Antibody substitutions against methionine--tRNA ligase

The target is methionine--tRNA ligase from the Microgenomates group, possibly a single domain of it: MKKDPITFDQFTALDIRVGYIVDCQRVEGSEKLLLSTVDLGADYGTVTILSGIGPWFGPADLKGKKTAFLANLAPRPMMGHISQGMMLLVDAEDDTGKPLIMDLPSDSIPGQILR

The starting Fv, with heavy (HC) and light (LC) chains each numbered sequentially: VH: QVQLPESGPRLVKPSETLSLTCSVSGESSPYIIYLDTWIRQHPGKGLEWIGNITDEGVTNYSPSLKTRLTISIDTSKNQFYLRLNSATAADTAVYYCARDEVDFGGPNSGGTEMDVWGQGTTVTVSS VL: DIVMTQSPLSLPVTPGEPASISCRSSQSLVYNKGLNVLDWYLQKPGQSPQLLIYLSMVRDSGVPDRFSGSGSGTYFTLKISRVEAEDVGVYYCMQTLQPPYTFGQGTKVEIK

Structure prediction before any mutation:
Amino acid sequence: MKKDPITFDQFTALDIRVGYIVDCQRVEGSEKLLLSTVDLGADYGTVTILSGIGPWFGPADLKGKKTAFLANLAPRPMMGHISQGMMLLVDAEDDTGKPLIMDLPSDSIPGQILR
Amino acid sequence: QVQLPESGPRLVKPSETLSLTCSVSGESSPYIIYLDTWIRQHPGKGLEWIGNITDEGVTNYSPSLKTRLTISIDTSKNQFYLRLNSATAADTAVYYCARDEVDFGGPNSGGTEMDVWGQGTTVTVSS
Amino acid sequence: DIVMTQSPLSLPVTPGEPASISCRSSQSLVYNKGLNVLDWYLQKPGQSPQLLIYLSMVRDSGVPDRFSGSGSGTYFTLKISRVEAEDVGVYYCMQTLQPPYTFGQGTKVEIK
């Protein structure tokens, strides 16, 4: 389903950037939530981000990956942690609901802007 | 719009079990995480956190109530429950339920773990 | 347990004037990078509590900008720049940094 058009100003309000997952752990007692420690570059530094992908991925699948993040999402507390952004994922094509994690070029640097 | 009506007996005799149900209206998605909370307020006093439960059944209980307290959830009915055994007059209070639903794979509104509250139900423990 | 202490416990106000409520925690509420897990609620007469401010300074959706939160570590302040009649009720601070989650005693704001 196509979404309505947006203005360029609406798009430029989003801070989408390269993030490097320094560490990842399961949230205690949760099979759904992974907590990533993400380097978002010098200005944001290292932040924590919650992702509901635990049924399909473990911490070892995420640690060390570079992928795209929305950095300026309003912070969201949950289960003793704060999600300070959002990992951008490719939605599942099938009934499994398993998302795909984007790979970024090996020469990309944490904090580089996606445009 | 999420609504969280609390229901259950308004009068409980001492030593019996206080039982409440919170029924939640709303939509679901495969990425949604629920955190469901019980809070109470004694007559003329402030708020007290009782405990919470995730959609996966993981609980945290207030230490002062832990030995008498069970919080449970039925995701198929979109309900969660409070059970407090061996009631005493000290358990007389207004009981609130609250829910936080977060889709960490999609857009979320801001807020905290107790973003949306029920209207509250008064439970009196009296002989 | 983290103890939350509010001051004052009773705050008579004149409409149009500023008001300020403080909250002190027995332990630091810092999560990381200056984020403080301290929330403010208002319970209007006869209603359930409603969230005003979370993470010490972020206004919840629909909350008027006359409400602001500040502070860090163990000391926090809720300010109302111009009190209105609809602002009467009991204000609570709350920490959700670690279980058991704990509230302040409440500050009753009423028109004098």

All structures and outcomes here are computed, and none has been checked by experiment.

Candidate 1 makes HC I32E in the starting design, where the backbone of HC I32 hydrogen-bonds to target K32. What does an acidic side chain do here?

Prediction: The substitution is computed to be favorable, and this design becomes the incumbent. The backbone bond persists, while HC I33 loses target M78 and HC E113 loses a hydrogen bond to target M79. These contacts do not explain the gain, though negative charge near the lysine may help.

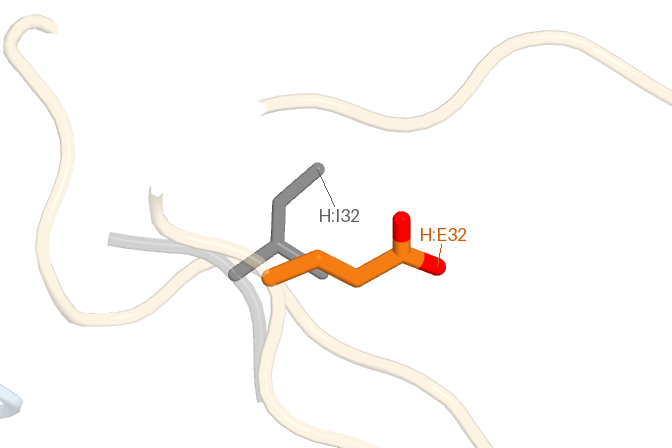
HC I32E, with no target residue near enough to draw; close-ups show old side chains in gray, new ones in orange and target residues in blue. These views use one predicted model apiece and draw its polar contacts as dashes; the discussion ignores those that don't recur across predictions.

Candidate 2 combines HC F104G and HC G110A. The phenylalanine lies against target L33, L50, S51, R76, M78 and S83 and shares a backbone hydrogen bond with target G52; the glycine has no lasting contact. How does the pair fare?

Prediction: It is computed to be strongly unfavorable and is dropped. HC G104 keeps only the backbone bond, and HC A110 finds no stable partner. The pose shifts, and LC Y31 and N32 lose hydrogen bonds to target T48 and Q84, respectively. Removing the ring from a largely hydrophobic pocket is the likely cause, although neither substitution is tested alone.

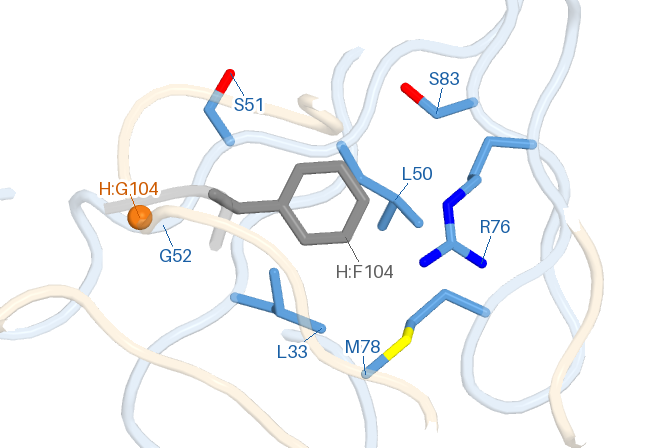
HC F104G with target L33, L50, S51, G52, R76, M78 and S83.

Candidate 3 brings HC I33F and HC D100Y. The isoleucine rests on target K32 and L33, and the aspartate forms a salt bridge with target R76. What follows when both turn aromatic?

Prediction: The result is computed to be favorable, so both join HC I32E in the incumbent. HC F33 keeps the old partners and adds target G52. HC Y100 trades the salt bridge for packing against target P77 and M78 and a hydrogen bond to the P77 backbone. Nearby, the HC D103 backbone picks up target R76. Broader packing plausibly outweighs the lost charge pair, but the credit cannot be divided.

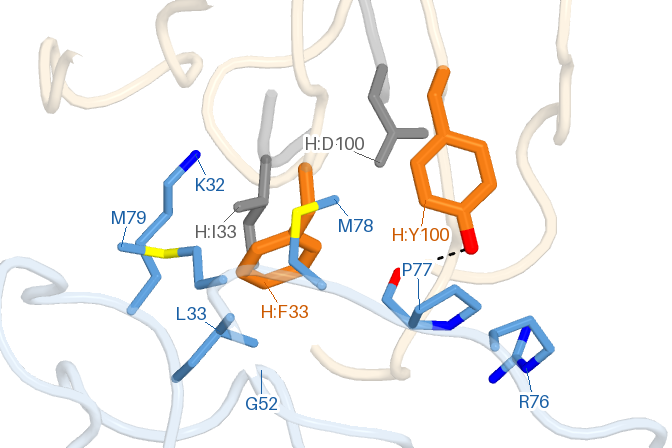
HC I33F and HC D100Y with target K32, L33, G52 and R76 through M79.

Candidate 4 pairs HC E56P with HC V102L. The glutamate sits against target S30 and K32 and hydrogen-bonds to target S30 and the E31 and K32 backbone. The valine touches target R76. How does this compare with the incumbent?

Prediction: Computed to be strongly unfavorable, the pair is discarded. No reliable pose emerges, so new contacts cannot be described. Proline cannot reproduce the glutamate's hydrogen bonds and restricts the backbone, while leucine might crowd its neighbors; either or both could be responsible.

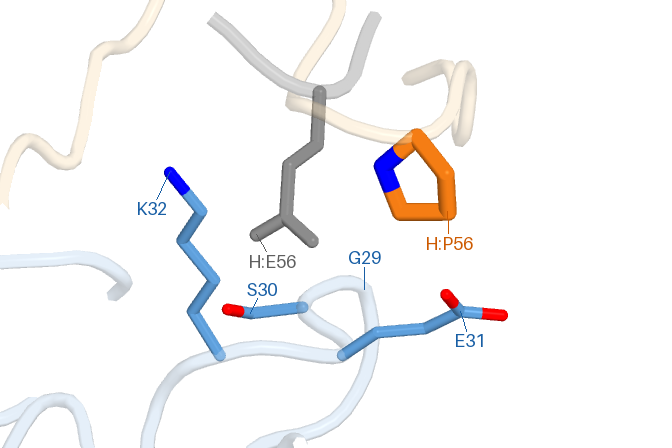
HC E56P with target G29, S30, E31 and K32.

Candidate 5 is LC V37W in CDR-L1, where the valine only grazes target I82. What comes of a much larger side chain?

Prediction: Tryptophan is computed to be favorable and enters the incumbent. It packs against target P77, G80 and I82. LC L35 and V58 also gain target P75, while LC Y31 lets go of target H81. The ring probably fills space along this stretch of the target that valine is too short to reach.

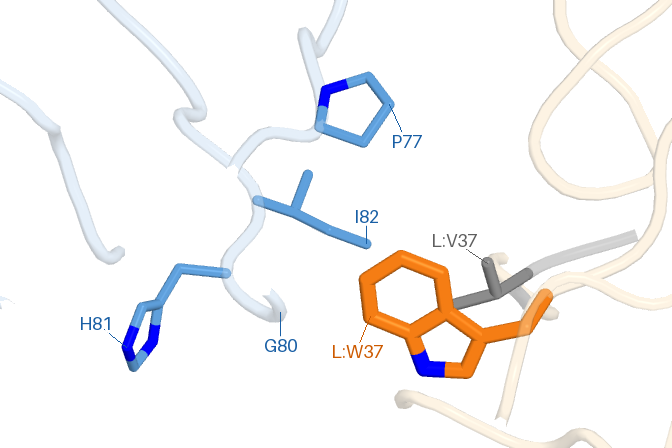
LC V37W with target P77, G80, H81 and I82.

Candidate 6 makes HC P107L in CDR-H3, replacing a proline that leans on target W56. What is the effect?

Prediction: The change is computed to be neutral, and the incumbent stays. Leucine touches target K32, P55 and W56, and its backbone bonds to target G52, as does that of HC G105. However, HC F104 loses its own bond to that glycine, and HC Y31 leaves target W56. The gains and losses appear to cancel.

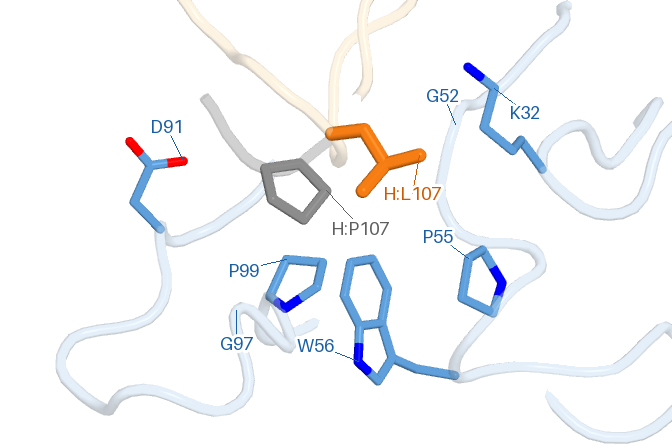
HC P107L with target K32, G52, P55 and W56.

Candidate 7 tries LC W37F, where the tryptophan covers target P77, G80 and I82. Does ring size matter?

Prediction: This swap comes out about even, so tryptophan is retained. Phenylalanine keeps target G80 and I82 but misses P77, while LC Y31 gains target H81 and a hydrogen bond to the target I82 backbone. Either aromatic ring seems large enough for this site.

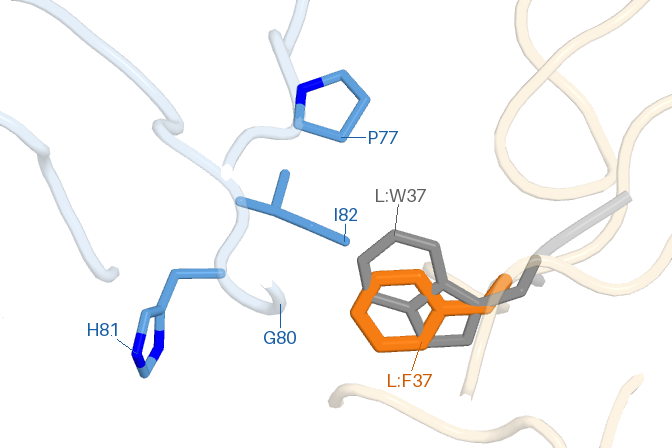
LC W37F with target P77, G80, H81 and I82.

Candidate 8 introduces LC L35F in CDR-L1. The leucine contacts target P75 and I82. How does a ring compare?

Prediction: It is computed to be neutral and is not kept. Phenylalanine holds both partners and adds target Q84, but LC Y31 loses its hydrogen bond to target T48. Leucine may already supply the useful hydrophobic contact.

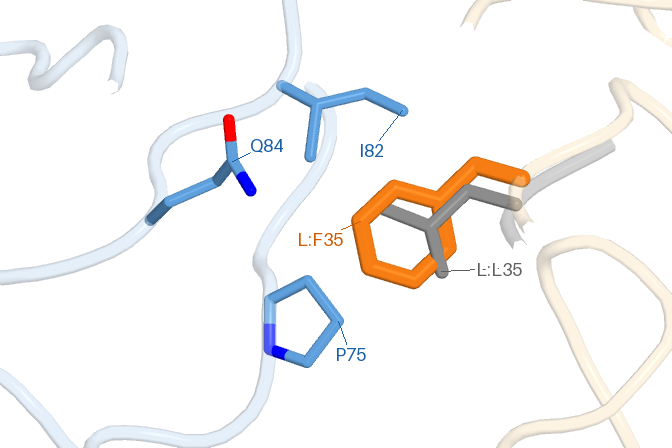
LC L35F with target P75, I82 and Q84.

Candidate 9 combines HC P30I with LC L35F. The proline's backbone hydrogen-bonds to target K32, and the leucine again starts against target P75 and I82. What do they do together?

Prediction: The combination is computed to be level with the incumbent, which stands. HC I30 merely brushes target K32, LC F35 again adds target Q84, and LC Y31 loses target T48 and I82. Since LC L35F alone is neutral, the proline and its bond appear dispensable.

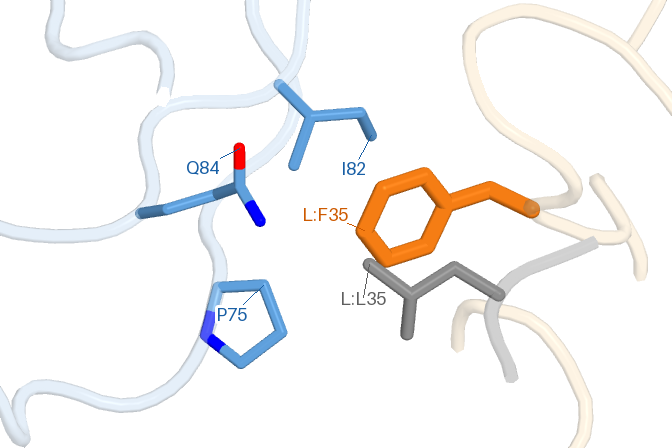
LC L35F in the paired candidate, with target P75, I82 and Q84.

Candidate 10 makes HC G105L and HC S109A in CDR-H3. The glycine lightly touches target M86 and L89, and the serine has no persistent partner. What does a more hydrophobic loop bring?

Prediction: No clear change is computed, and neither substitution is carried forward. HC L105 meets target G52, HC A109 remains unengaged, and HC P107 loses target W56. The loop seems to exchange one contact for another.

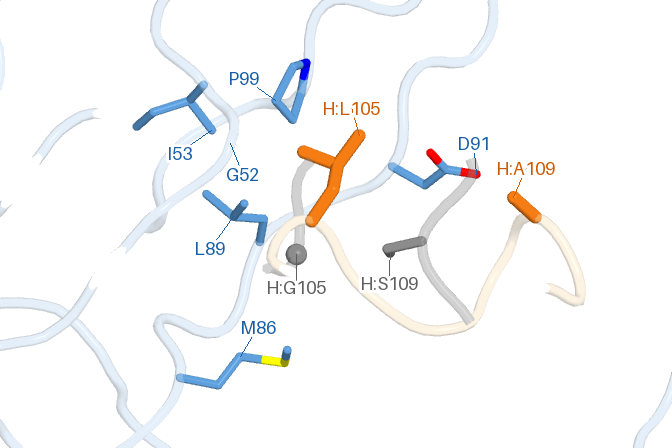
HC G105L and HC S109A with target G52, I53, M86 and L89.

Candidate 11 is HC E56F in CDR-H2. The glutamate lies against target S30 and K32, with hydrogen bonds to target S30 and the E31 and K32 backbone. How does phenylalanine fare there?

Prediction: It is computed to be unfavorable, so glutamate stays. The ring packs against target G29, S30 and M79, but the hydrogen bonds disappear, as does the one between HC F104 and target G52. This target loop probably prefers a hydrogen-bond acceptor, a reading that also fits the proline in candidate 4.

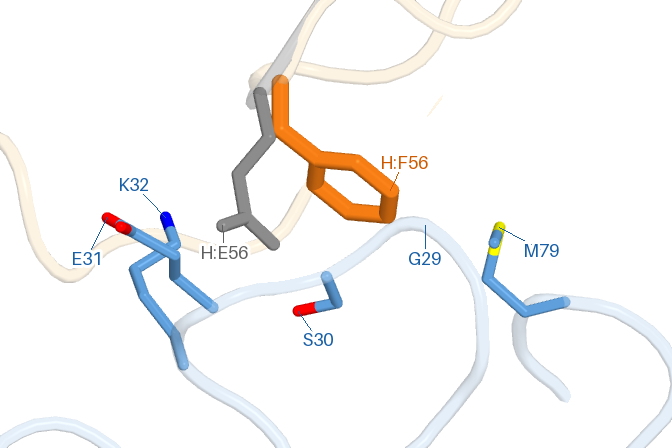
HC E56F with target G29 through K32 and M79.

Candidate 12 makes HC T54N, at a CDR-H2 threonine resting on target M79. What happens with an amide instead?

Prediction: The effect is computed to be neutral, leaving the incumbent in place. Asparagine scarcely reaches target M79, HC E56 loses its bond to the target K32 backbone, and HC V58 leaves target G29. These particular contacts apparently contribute little.

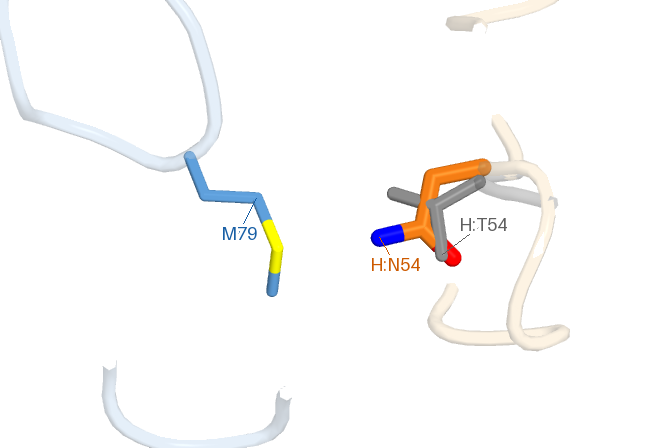
HC T54N with target M79.

Candidate 13 joins HC G106H to LC V58W. The glycine skims target G52 and D91, and the valine, in CDR-L2, contacts target P75. What does extra bulk on both chains do?

Prediction: The pair is computed to be neutral and is set aside. Histidine lies against target G52 and W56, and tryptophan against target A74 and P75. HC P107 and LC Y31 gain contacts too, while HC F104 loses target S51. The added contacts do not explain the unchanged outcome.

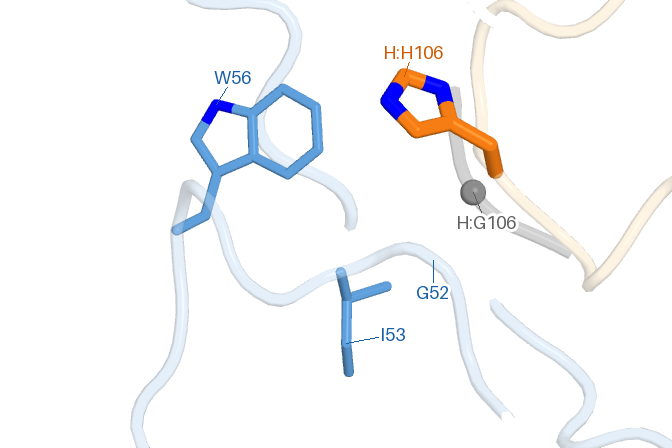
HC G106H with target G52, I53 and W56.

Candidate 14 tries HC G105N, at the glycine that just reaches target M86 and L89. How does a polar side chain do?

Prediction: Asparagine is computed to make little difference, and glycine remains. It packs against target G52 and bonds to its backbone, but HC F104 loses its bond there and HC P107 loses target W56. As with leucine, a side chain here seems to displace existing contacts while making its own.

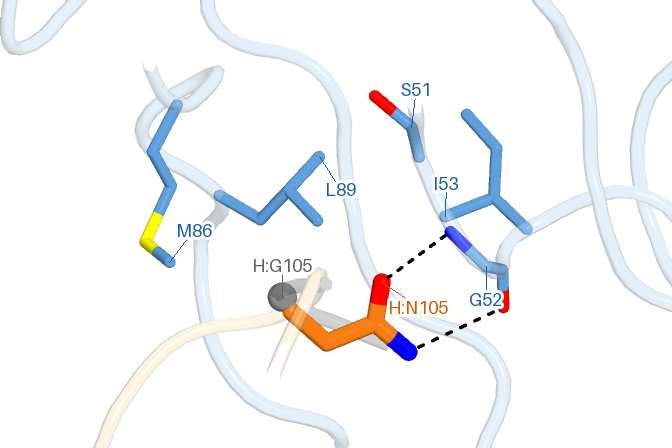
HC G105N with target S51, G52, I53, M86 and L89.

Candidate 15 is HC T54Y, again replacing the threonine beside target M79. What does an aromatic residue change?

Prediction: Tyrosine is computed to be neutral and is not adopted. It spans target M78 and M79, while HC E56 again loses its bond to the target K32 backbone. With threonine, asparagine and tyrosine performing alike, the position looks tolerant.

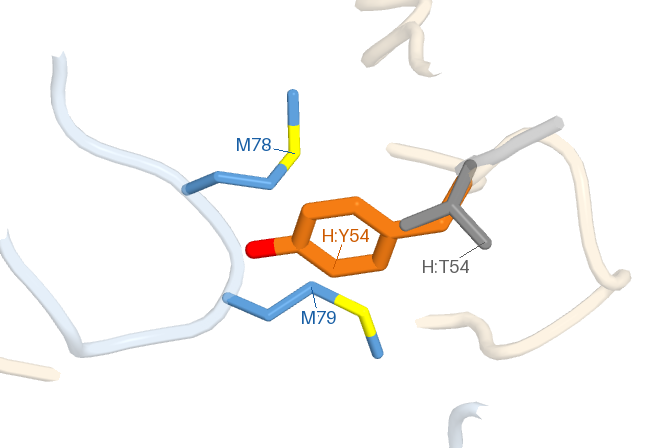
HC T54Y with target M78 and M79.

Candidate 16 makes HC V102P in CDR-H3, where the valine lies against target R76. What is the consequence?

Prediction: Proline is computed to be strongly unfavorable, and valine is kept. The new residue holds no stable target contact, HC Y100 loses target M78, and LC Y31 loses its hydrogen bond to target T48. Proline restricts backbone angles and lacks an amide hydrogen, so it may distort the loop carrying HC Y100 and F104. Whether leucine is tolerated here remains open, because candidate 4 also changed HC E56.

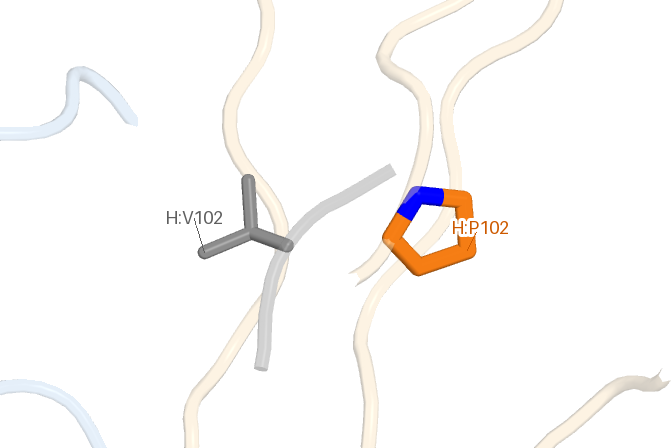
HC V102P, with the old binder laid onto the new pose and no target residue near enough to draw.

The best design carries HC I32E, HC I33F, HC D100Y and LC V37W, and is computed to be far more favorable than the start, with a confidently predicted interface.

Its sequence: VH: QVQLPESGPRLVKPSETLSLTCSVSGESSPYEFYLDTWIRQHPGKGLEWIGNITDEGVTNYSPSLKTRLTISIDTSKNQFYLRLNSATAADTAVYYCARYEVDFGGPNSGGTEMDVWGQGTTVTVSS VL: DIVMTQSPLSLPVTPGEPASISCRSSQSLVYNKGLNWLDWYLQKPGQSPQLLIYLSMVRDSGVPDRFSGSGSGTYFTLKISRVEAEDVGVYYCMQTLQPPYTFGQGTKVEIK

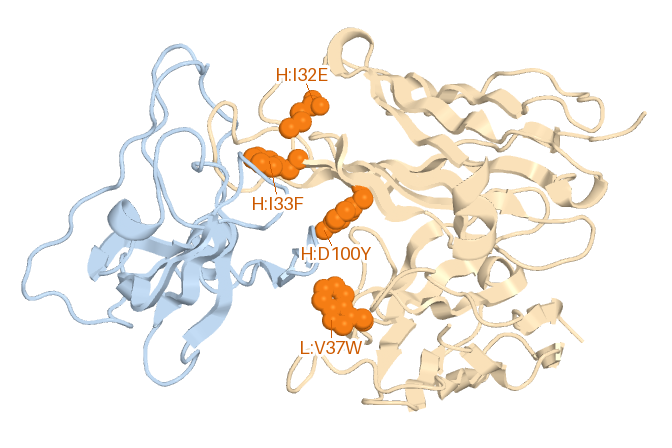
The final complex, with the target in pale blue, the binder in pale orange and side chains that differ from the start as orange spheres.

The predictions favor aromatic side chains against the target's hydrophobic strands. HC F104 occupies the pocket around target L33, L50 and M78, and tryptophan or phenylalanine at LC 37 covers target G80 and I82. HC F33 and Y100, supported only as a pair, extend the packing to target G52 and P77.

Around target S30 to K32, the predictions favor polar, acidic partners: HC E56 accepts hydrogen bonds, HC D55 forms a salt bridge with the lysine, and glutamate is preferred to isoleucine at HC 32. They also favor keeping valine at HC 102, against target R76.

They argue against proline at HC 102, a nonpolar replacement for HC E56 and, most likely, removing the HC F104 ring. Extra bulk at HC 54, HC 105 to 107, LC 35 or LC 58 brings new contacts but no computed benefit in the candidates tried, so touching more of the target is not enough by itself.